# Reshaping a nanobody against a Marinobacter antitoxin domain

The surface this nanobody covers is mostly helical, with charged side chains interspersed among aromatic and aliphatic ones. It belongs to an antitoxin Xre/MbcA/ParS-like toxin-binding domain-containing protein from Marinobacter. Every structure and binding effect described here comes from computation, not experiment.

Target sequence: MSQAKRWVTGVTDVNEEEVVAELREQVYREVVALWEGDKANADRWLSSPIRALGDRTPISMMETKPELQKIRSLIDKWQRGAVS

Starting nanobody: DVQLQESGGGSVQAGGSLTLSCTASGLVSDFNSIGWYRQAPGKERELIATIFDGGLAIYKDSVQGRFIITRDNTGDNTKSTVTLQMNRLKPEDTAVYYCNTIDEALQRRTWGQGTRVTVSS

Structure prediction before any mutation:
């Protein structure tokens, strides 16, 4: 009969949670790349209060899409102008 | 390629503790994460914790300070054991708990079978 609609939607509840998980990995990879593969320094930066983020740690801002995008914007700013 | 198996679920009184484990193999990325999700009866599945291959962890506010996720990798990060220590359990922590990661070959998340946690008041 018409059960195919329910079955086709499967077990995926909220695409937003999977988007957050994806963005967490992308941000992590970008920060590690800033530190040239040095995961210890990347982890330290992620755990440090950052003035540009209102003295919040980046790790405390990795729960929602807007927060994760704010971190990415800061990284982009850094790469474009801070040290060159 | 990626295989995940959860274990350690069970029943406990409120205020108690449980330890969940997730064994992962076939990980192909140098920079991967393993997430813990839970789905309570009648609720949407929620992401409660993420741990990266270097050990840095992120927690949802509802479990921050009560749950501790740790990770032990072997080889070139193709295998991991992830542990979720759950303390000060509350009835609202009752759920089926799943670990997952992205399977790069399939371009989607791979899930374990889940392990049931019941917290009685």
């Amino acid at each position: 009969m018409s059960q195919a609609k329910r079955w086709v939607t499967g077990v995926t509840d909220v695409n937003e949670e999977e988007v957050v998980a994806e963005l967490r990995e992308q941000v992590y990879r970008e920060v590690v790349a800033l530190w040239e593969g040095d995961k210890a320094n990347a982890d330290r930066w992620l755990s440090s209060p950052i003035r540009a983020l209102g003295d919040r740690t980046p790790i405390s801002m990795m729960e929602t899409k807007p927060e994760l995008q704010k971190i990415r914007s800061l990284i982009d700013k850094w790469q474009r102008g801070a040290v060159s | 390629d990626v295989q995940l198996q959860e274990s350690g679920g069970g029943s406990v009184q409120a205020g108690g503790s449980l330890t969940l484990s997730c064994t992962a193999s076939g990980l192909v990325s140098d920079f991967n994460s393993i997430g813990w999700y839970r789905q309570a009866p009648g609720k949407e599945r929620e992401l409660i914790a993420t741990i990266f291959d270097g050990g840095l962890a992120i927690y949802k506010d509802s479990v921050q300070g009560r749950f501790i996720i740790t990770r032990d990798n072997t080889g070139d990060n193709t295998k991991s054991t992830v542990t979720l220590q759950m303390n000060r359990l509350k009835p609202e922590d009752t759920a089926v708990y799943y670990c997952n990661t992205i399977d790069e070959a399939l371009q989607r998340r791979t899930w374990g079978q889940g392990t049931r946690v019941t917290v009685s008041s």

Numbering runs sequentially along each chain and follows no antibody scheme. Substitutions are always in the binder, and each mutant is built on the best design so far.

At the start, binder CDR1 and CDR3 meet the target helix bearing E25 and R29, CDR2 stretches from target R24 to I59, and the framework holds target E17.

## The loops around target Y28, R29 and K39

The first mutant combines F52L and D53N. F52 rests against target R24 and Y28, and D53 forms a salt bridge with target K39. Predicted affinity falls. The mutant cannot be placed reliably on the target; losing the ring, the charge or both could be responsible.

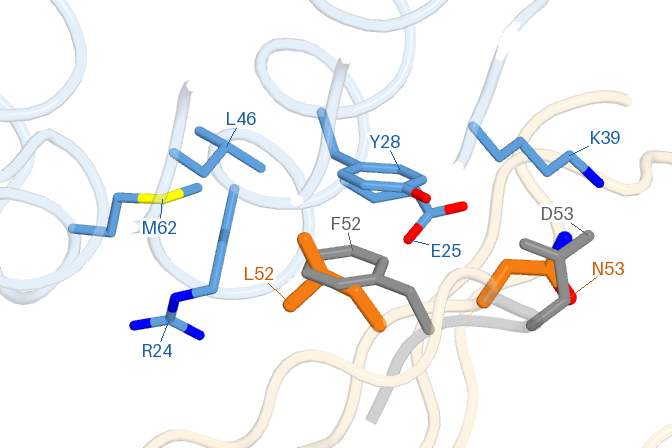
F52L and D53N near target R24, Y28 and K39, with old side chains in gray, new ones in orange and target residues in blue. In every panel, a dashed line is a polar contact in that particular model; the text follows the consensus of the predictions, so the two can differ.

Next come D30E, E104L and Q107R. D30 grazes target K39, Q107 has no lasting partner, and E104 pairs with target R29 while sitting near the like charge of target E25. The computed verdict is favorable, and all three are kept. E30 makes a backbone hydrogen bond with target K39, L104 lies against target E25 and Q26, and R107 remains unengaged. Leucine plausibly removes repulsion while covering the carbon stems of polar side chains, though its share of the gain is unknown.

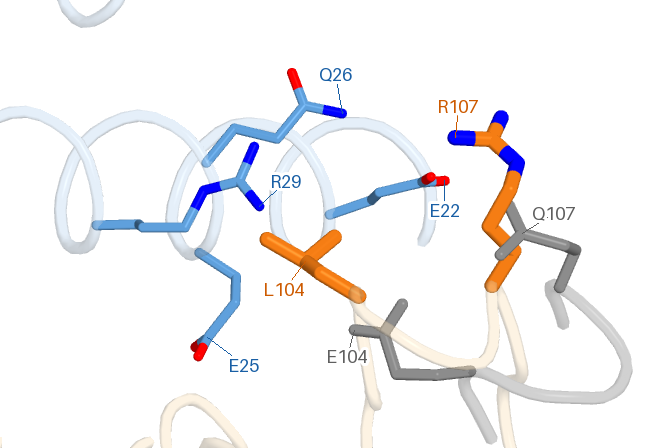
E104L and Q107R near target E22, E25, Q26 and R29, with the old binder laid onto the new pose.

D53Y and L56Y replace the partner of target K39 and a leucine touching target D43, L46 and I59. Modelled binding moves sharply downward. No dependable pose emerges, perhaps because two large rings crowd this stretch of CDR2.

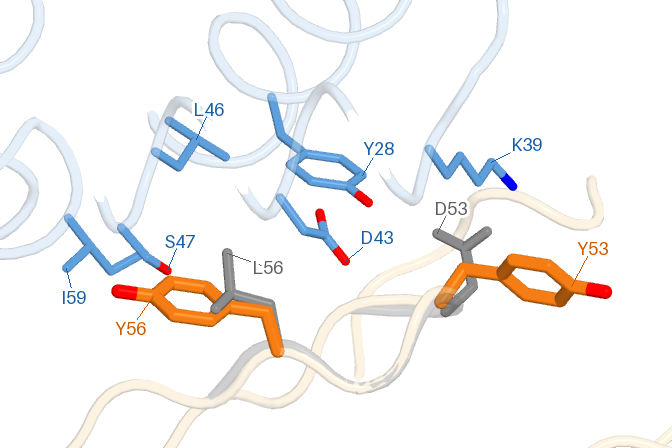
L56Y and D53Y laid onto the earlier pose, near target K39, D43, L46 and I59.

D53P and R109S remove the same salt bridge, along with an arginine that touches target E18 and hydrogen-bonds to its backbone. Predicted binding rises greatly, and both are carried forward. P53 sits against target Y28 and K39, while S109 only brushes target R6 and W7. Binder F52 gains target I59 and M62, although F31 loosens. A compact nonpolar residue may suit position 53, but either substitution could drive the gain.

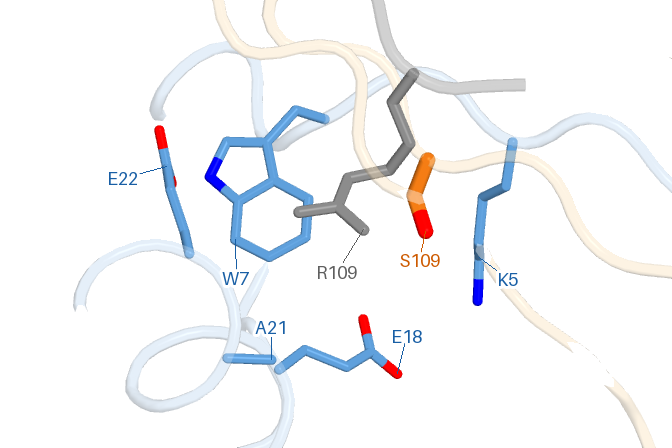
R109S near target K5, W7, E18 and E22.

## The aliphatic contacts of CDR2 and CDR3

I58V and R107Y alter an isoleucine touching target R24 and I59 and an arginine now paired with target E22. This mutant is expected to bind about as well as the best design so far, and is not kept. V58 retains both neighbors and adds target M62, while Y107 meets target W7. New packing may offset the lost salt bridge.

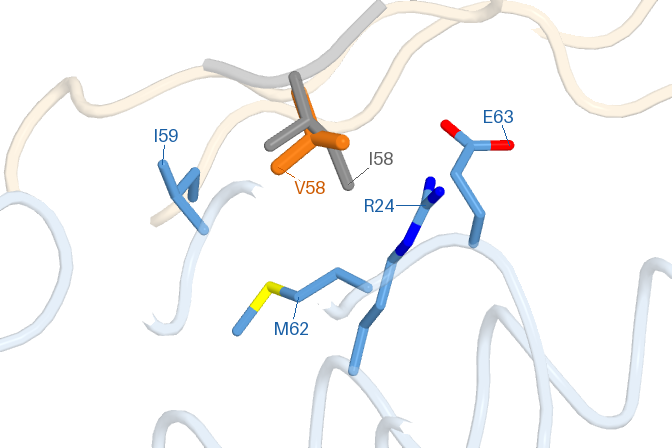
I58V near target R24, I59 and M62.

I102V trims one carbon from a side chain lying against target A21 and E22. Predicted affinity holds steady, so I102 stays. Valine keeps both contacts and adds target E25. The pose shifts, with binder R45 replacing K60 as the salt-bridge partner of target E17, apparently an even trade.

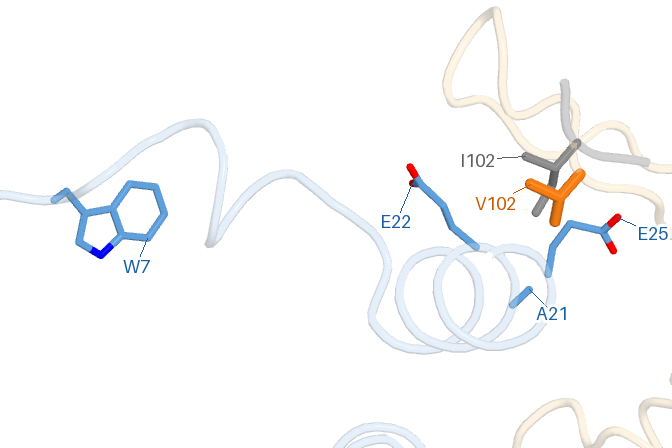
I102V near target W7, A21, E22 and E25.

## The helix from target E22 to R29 and its flanks

Now T50V, F52H and L104K are combined. T50 skims target R24, F52 contacts target R24, Y28, I59 and M62, and L104 covers target E22, E25, Q26 and R29. The computed effect is strongly unfavorable, with no trustworthy placement. Two well-packed hydrophobic residues become polar at once, a likely cost.

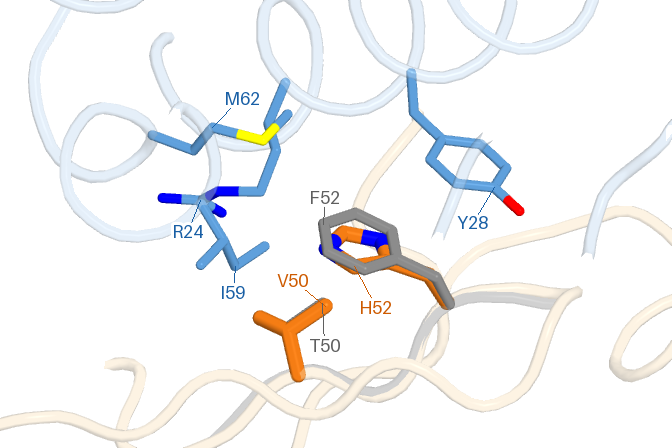
F52H and T50V laid onto the earlier pose, near target R24, Y28, I59 and M62.

T50V returns with G55D and L104M, changing the same threonine and leucine plus a glycine just within reach of target D43. Modelled binding drops steeply. The pose is again unresolved. Aspartate could repel target D43 or strain the turn, but the three effects cannot be separated.

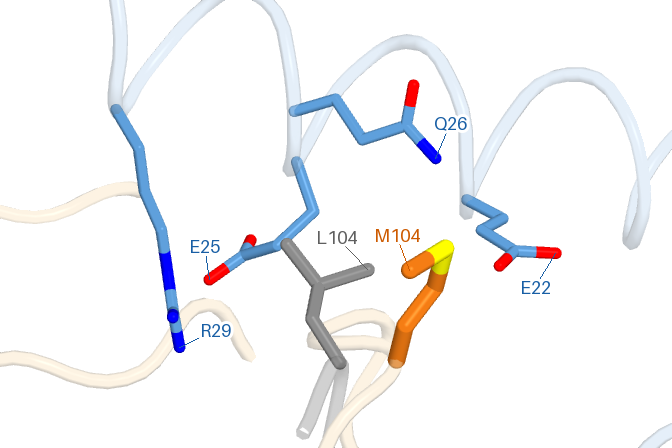
L104M laid onto the earlier pose, near target E22, E25, Q26 and R29.

F52W alone enlarges the ring lying among target R24, Y28, I59 and M62. Predicted binding weakens greatly. Tryptophan hydrogen-bonds to target E25 but loses I59, and the pose shifts, pulling binder P53 off target Y28 and K39. The larger ring seems to displace its own loop, a cost that one new hydrogen bond does not repay.

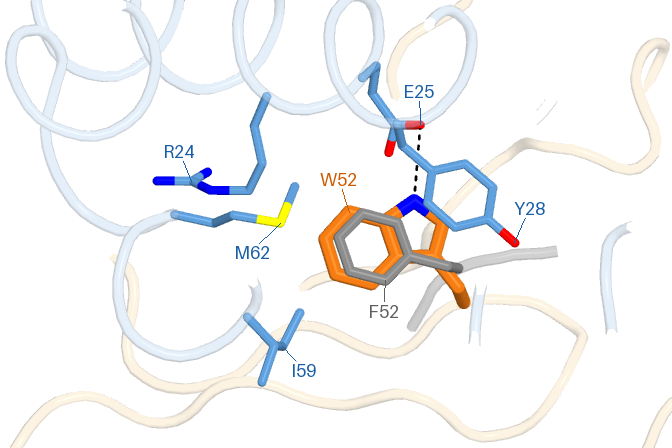
F52W near target R24, E25, Y28, I59 and M62.

P53V changes the proline touching target Y28 and K39. The mutant is predicted to bind better and becomes the best design so far. Valine keeps both partners, binder F31 gains target K39, and binder L47 settles against target E17 and A21, while a couple of CDR2 contacts lapse. Valine may offer similar compact bulk with a less constrained backbone.

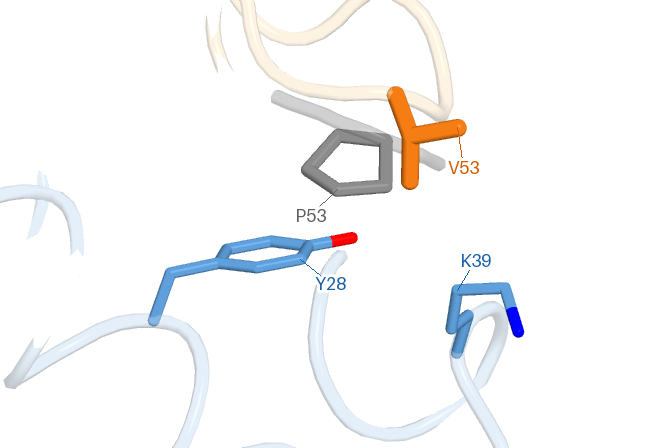
P53V near target Y28 and K39.

## The target's N-terminal segment and the neighboring helices

F31M and R107T replace a ring that contacts target Y28, R29, V32 and K39 and an arginine that now lies against target W7, with a hydrogen bond between their backbones. Expected affinity falls sharply. Neither new residue holds a lasting contact, and binder I102 also leaves target W7. Two separate footholds seem to go together.

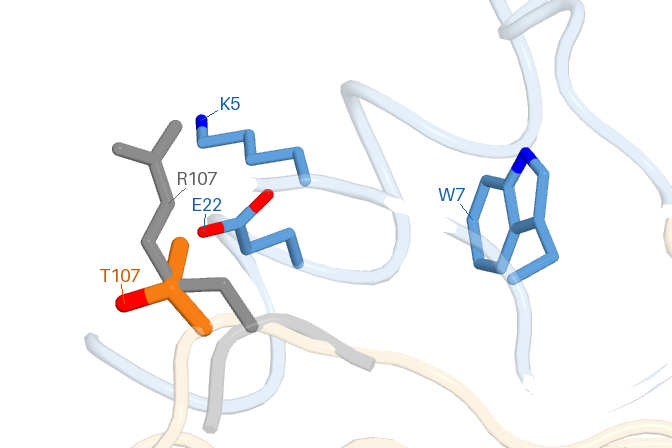
R107T near target K5, W7 and E22.

F52Y and I102M alter the contacts with target R24, Y28 and M62 and with target W7, A21 and E22, respectively. The prediction is strongly unfavorable. M102 keeps its neighbors and adds target E18, but Y52 retains only target Y28, and binder V53 loses that ring. The added hydroxyl is the likelier culprit, though it is not tested alone.

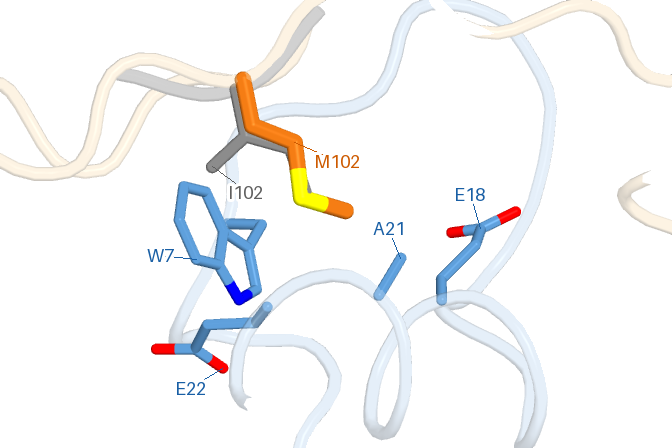
I102M near target W7, E18, A21 and E22.

L56Q and I58M change two residues that share target I59: L56 also touches target D43 and L46, and I58 target R24 and M62. Computed binding moves far downward, and no reliable complex forms. A polar amide and a more flexible chain probably cover this largely hydrophobic patch less well.

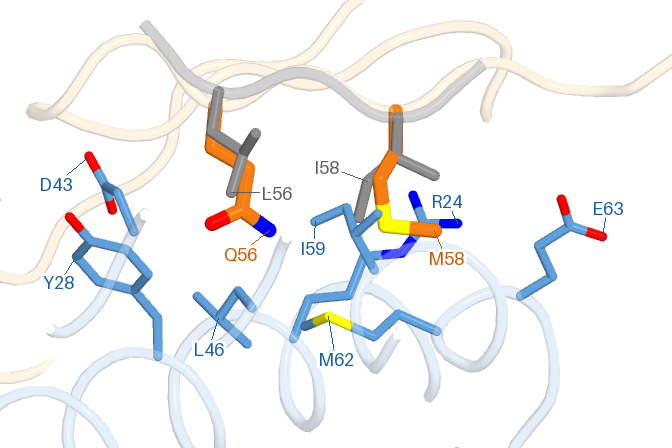
I58M and L56Q laid onto the earlier pose, near target R24, L46, I59 and M62.

L104N alone changes the leucine spanning target E22, E25, Q26 and R29. Predicted binding drops. Asparagine only grazes the same four residues, suggesting that this site rewards nonpolar bulk despite its polar surroundings.

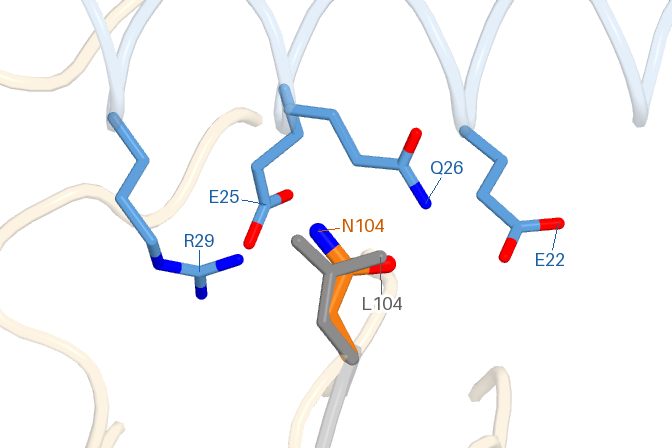
L104N near target E22, E25, Q26 and R29.

F52M, R107N and R108G replace the residues touching, respectively, target R24, Y28 and M62, target W7, and target A4. This is a far weaker binder in the model. M52 loses target M62, while N107 and G108 disengage. The pose shifts, breaking backbone hydrogen bonds from binder S33 to target E25 and from binder L47 to target E17. Weakening both loops may let the whole binder slip.

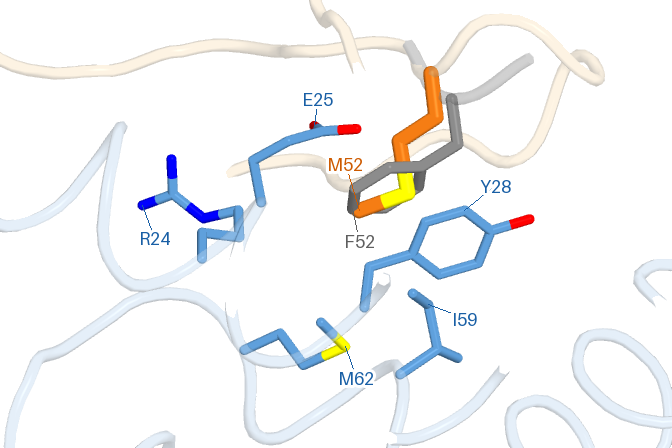
F52M near target R24, E25, Y28, I59 and M62.

G54R and L104Y enlarge a glycine that skirts target Y28 and D43 and the leucine over target E22, E25, Q26 and R29. Predicted affinity falls steeply. No convincing pose is found; either bulky side chain might prevent a close approach.

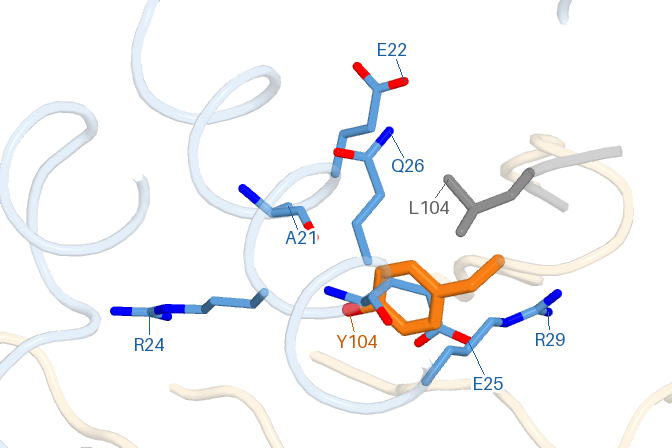
L104Y laid onto the earlier pose, near target E22, E25, Q26 and R29.

F31Y and L104M change the ring against target Y28, R29, V32 and K39, along with that same leucine. The computed effect is unfavorable. M104 preserves all of leucine's contacts, whereas Y31 keeps only target R29, and binder I102 loses target W7. This points toward a poorly accommodated hydroxyl, without clearing the methionine.

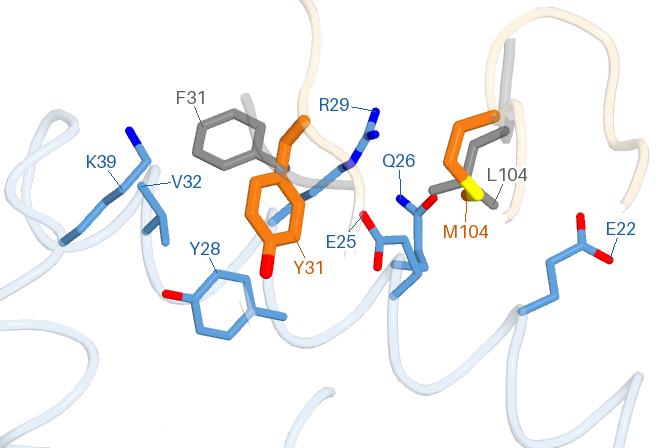
L104M and F31Y near target E25, Y28, R29, V32 and K39.

## What this surface asks of a binder

The best design overall carries D30E, D53V, E104L, Q107R and R109S. It is predicted to bind far better than the starting nanobody, with a confidently modelled interface.

Final nanobody: DVQLQESGGGSVQAGGSLTLSCTASGLVSEFNSIGWYRQAPGKERELIATIFVGGLAIYKDSVQGRFIITRDNTGDNTKSTVTLQMNRLKPEDTAVYYCNTIDLALRRSTWGQGTRVTVSS

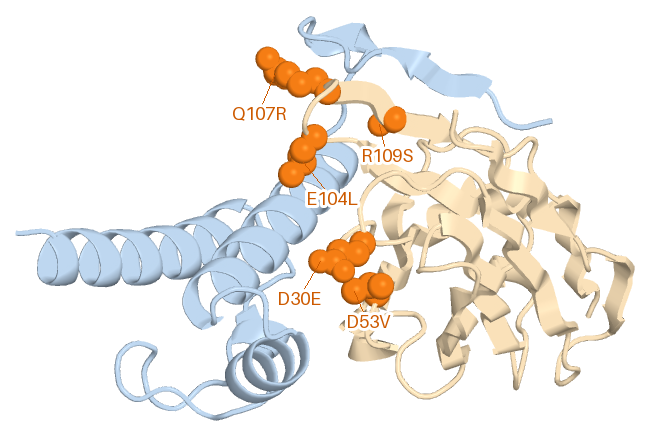
The final complex, with the target in pale blue, the binder in pale orange and the side chains that differ from the start as orange spheres.

The predictions favor a hydrophobic center, with phenylalanine at binder positions 31 and 52 around target Y28. They favor a compact nonpolar residue at 53, with valine ahead of proline, and leucine at 104 across target E22, E25, Q26 and R29. Binder L56 and I58 cover target I59, and I102 covers target A21. Valine appears tolerable at 102 and, in a paired substitution, at 58.

Polar contacts in the final model surround this center: binder S33 with target E25, T50 with target R24, E30 with target K39, and L47 and K60 with target E17. Binder R107, S109 and W111 make backbone hydrogen bonds to target W7, K5 and Q3, and the R107 side chain also lies against W7.

The predictions argue most directly against tryptophan at 52 and asparagine at 104. Combined substitutions also counsel against other replacements of either phenylalanine, bulky or charged residues at glycines 54 and 55, polar residues at 56, and short side chains at 107 and 108. Although this target is rich in charges, the modelled interface generally favors a close nonpolar fit over an extra polar group.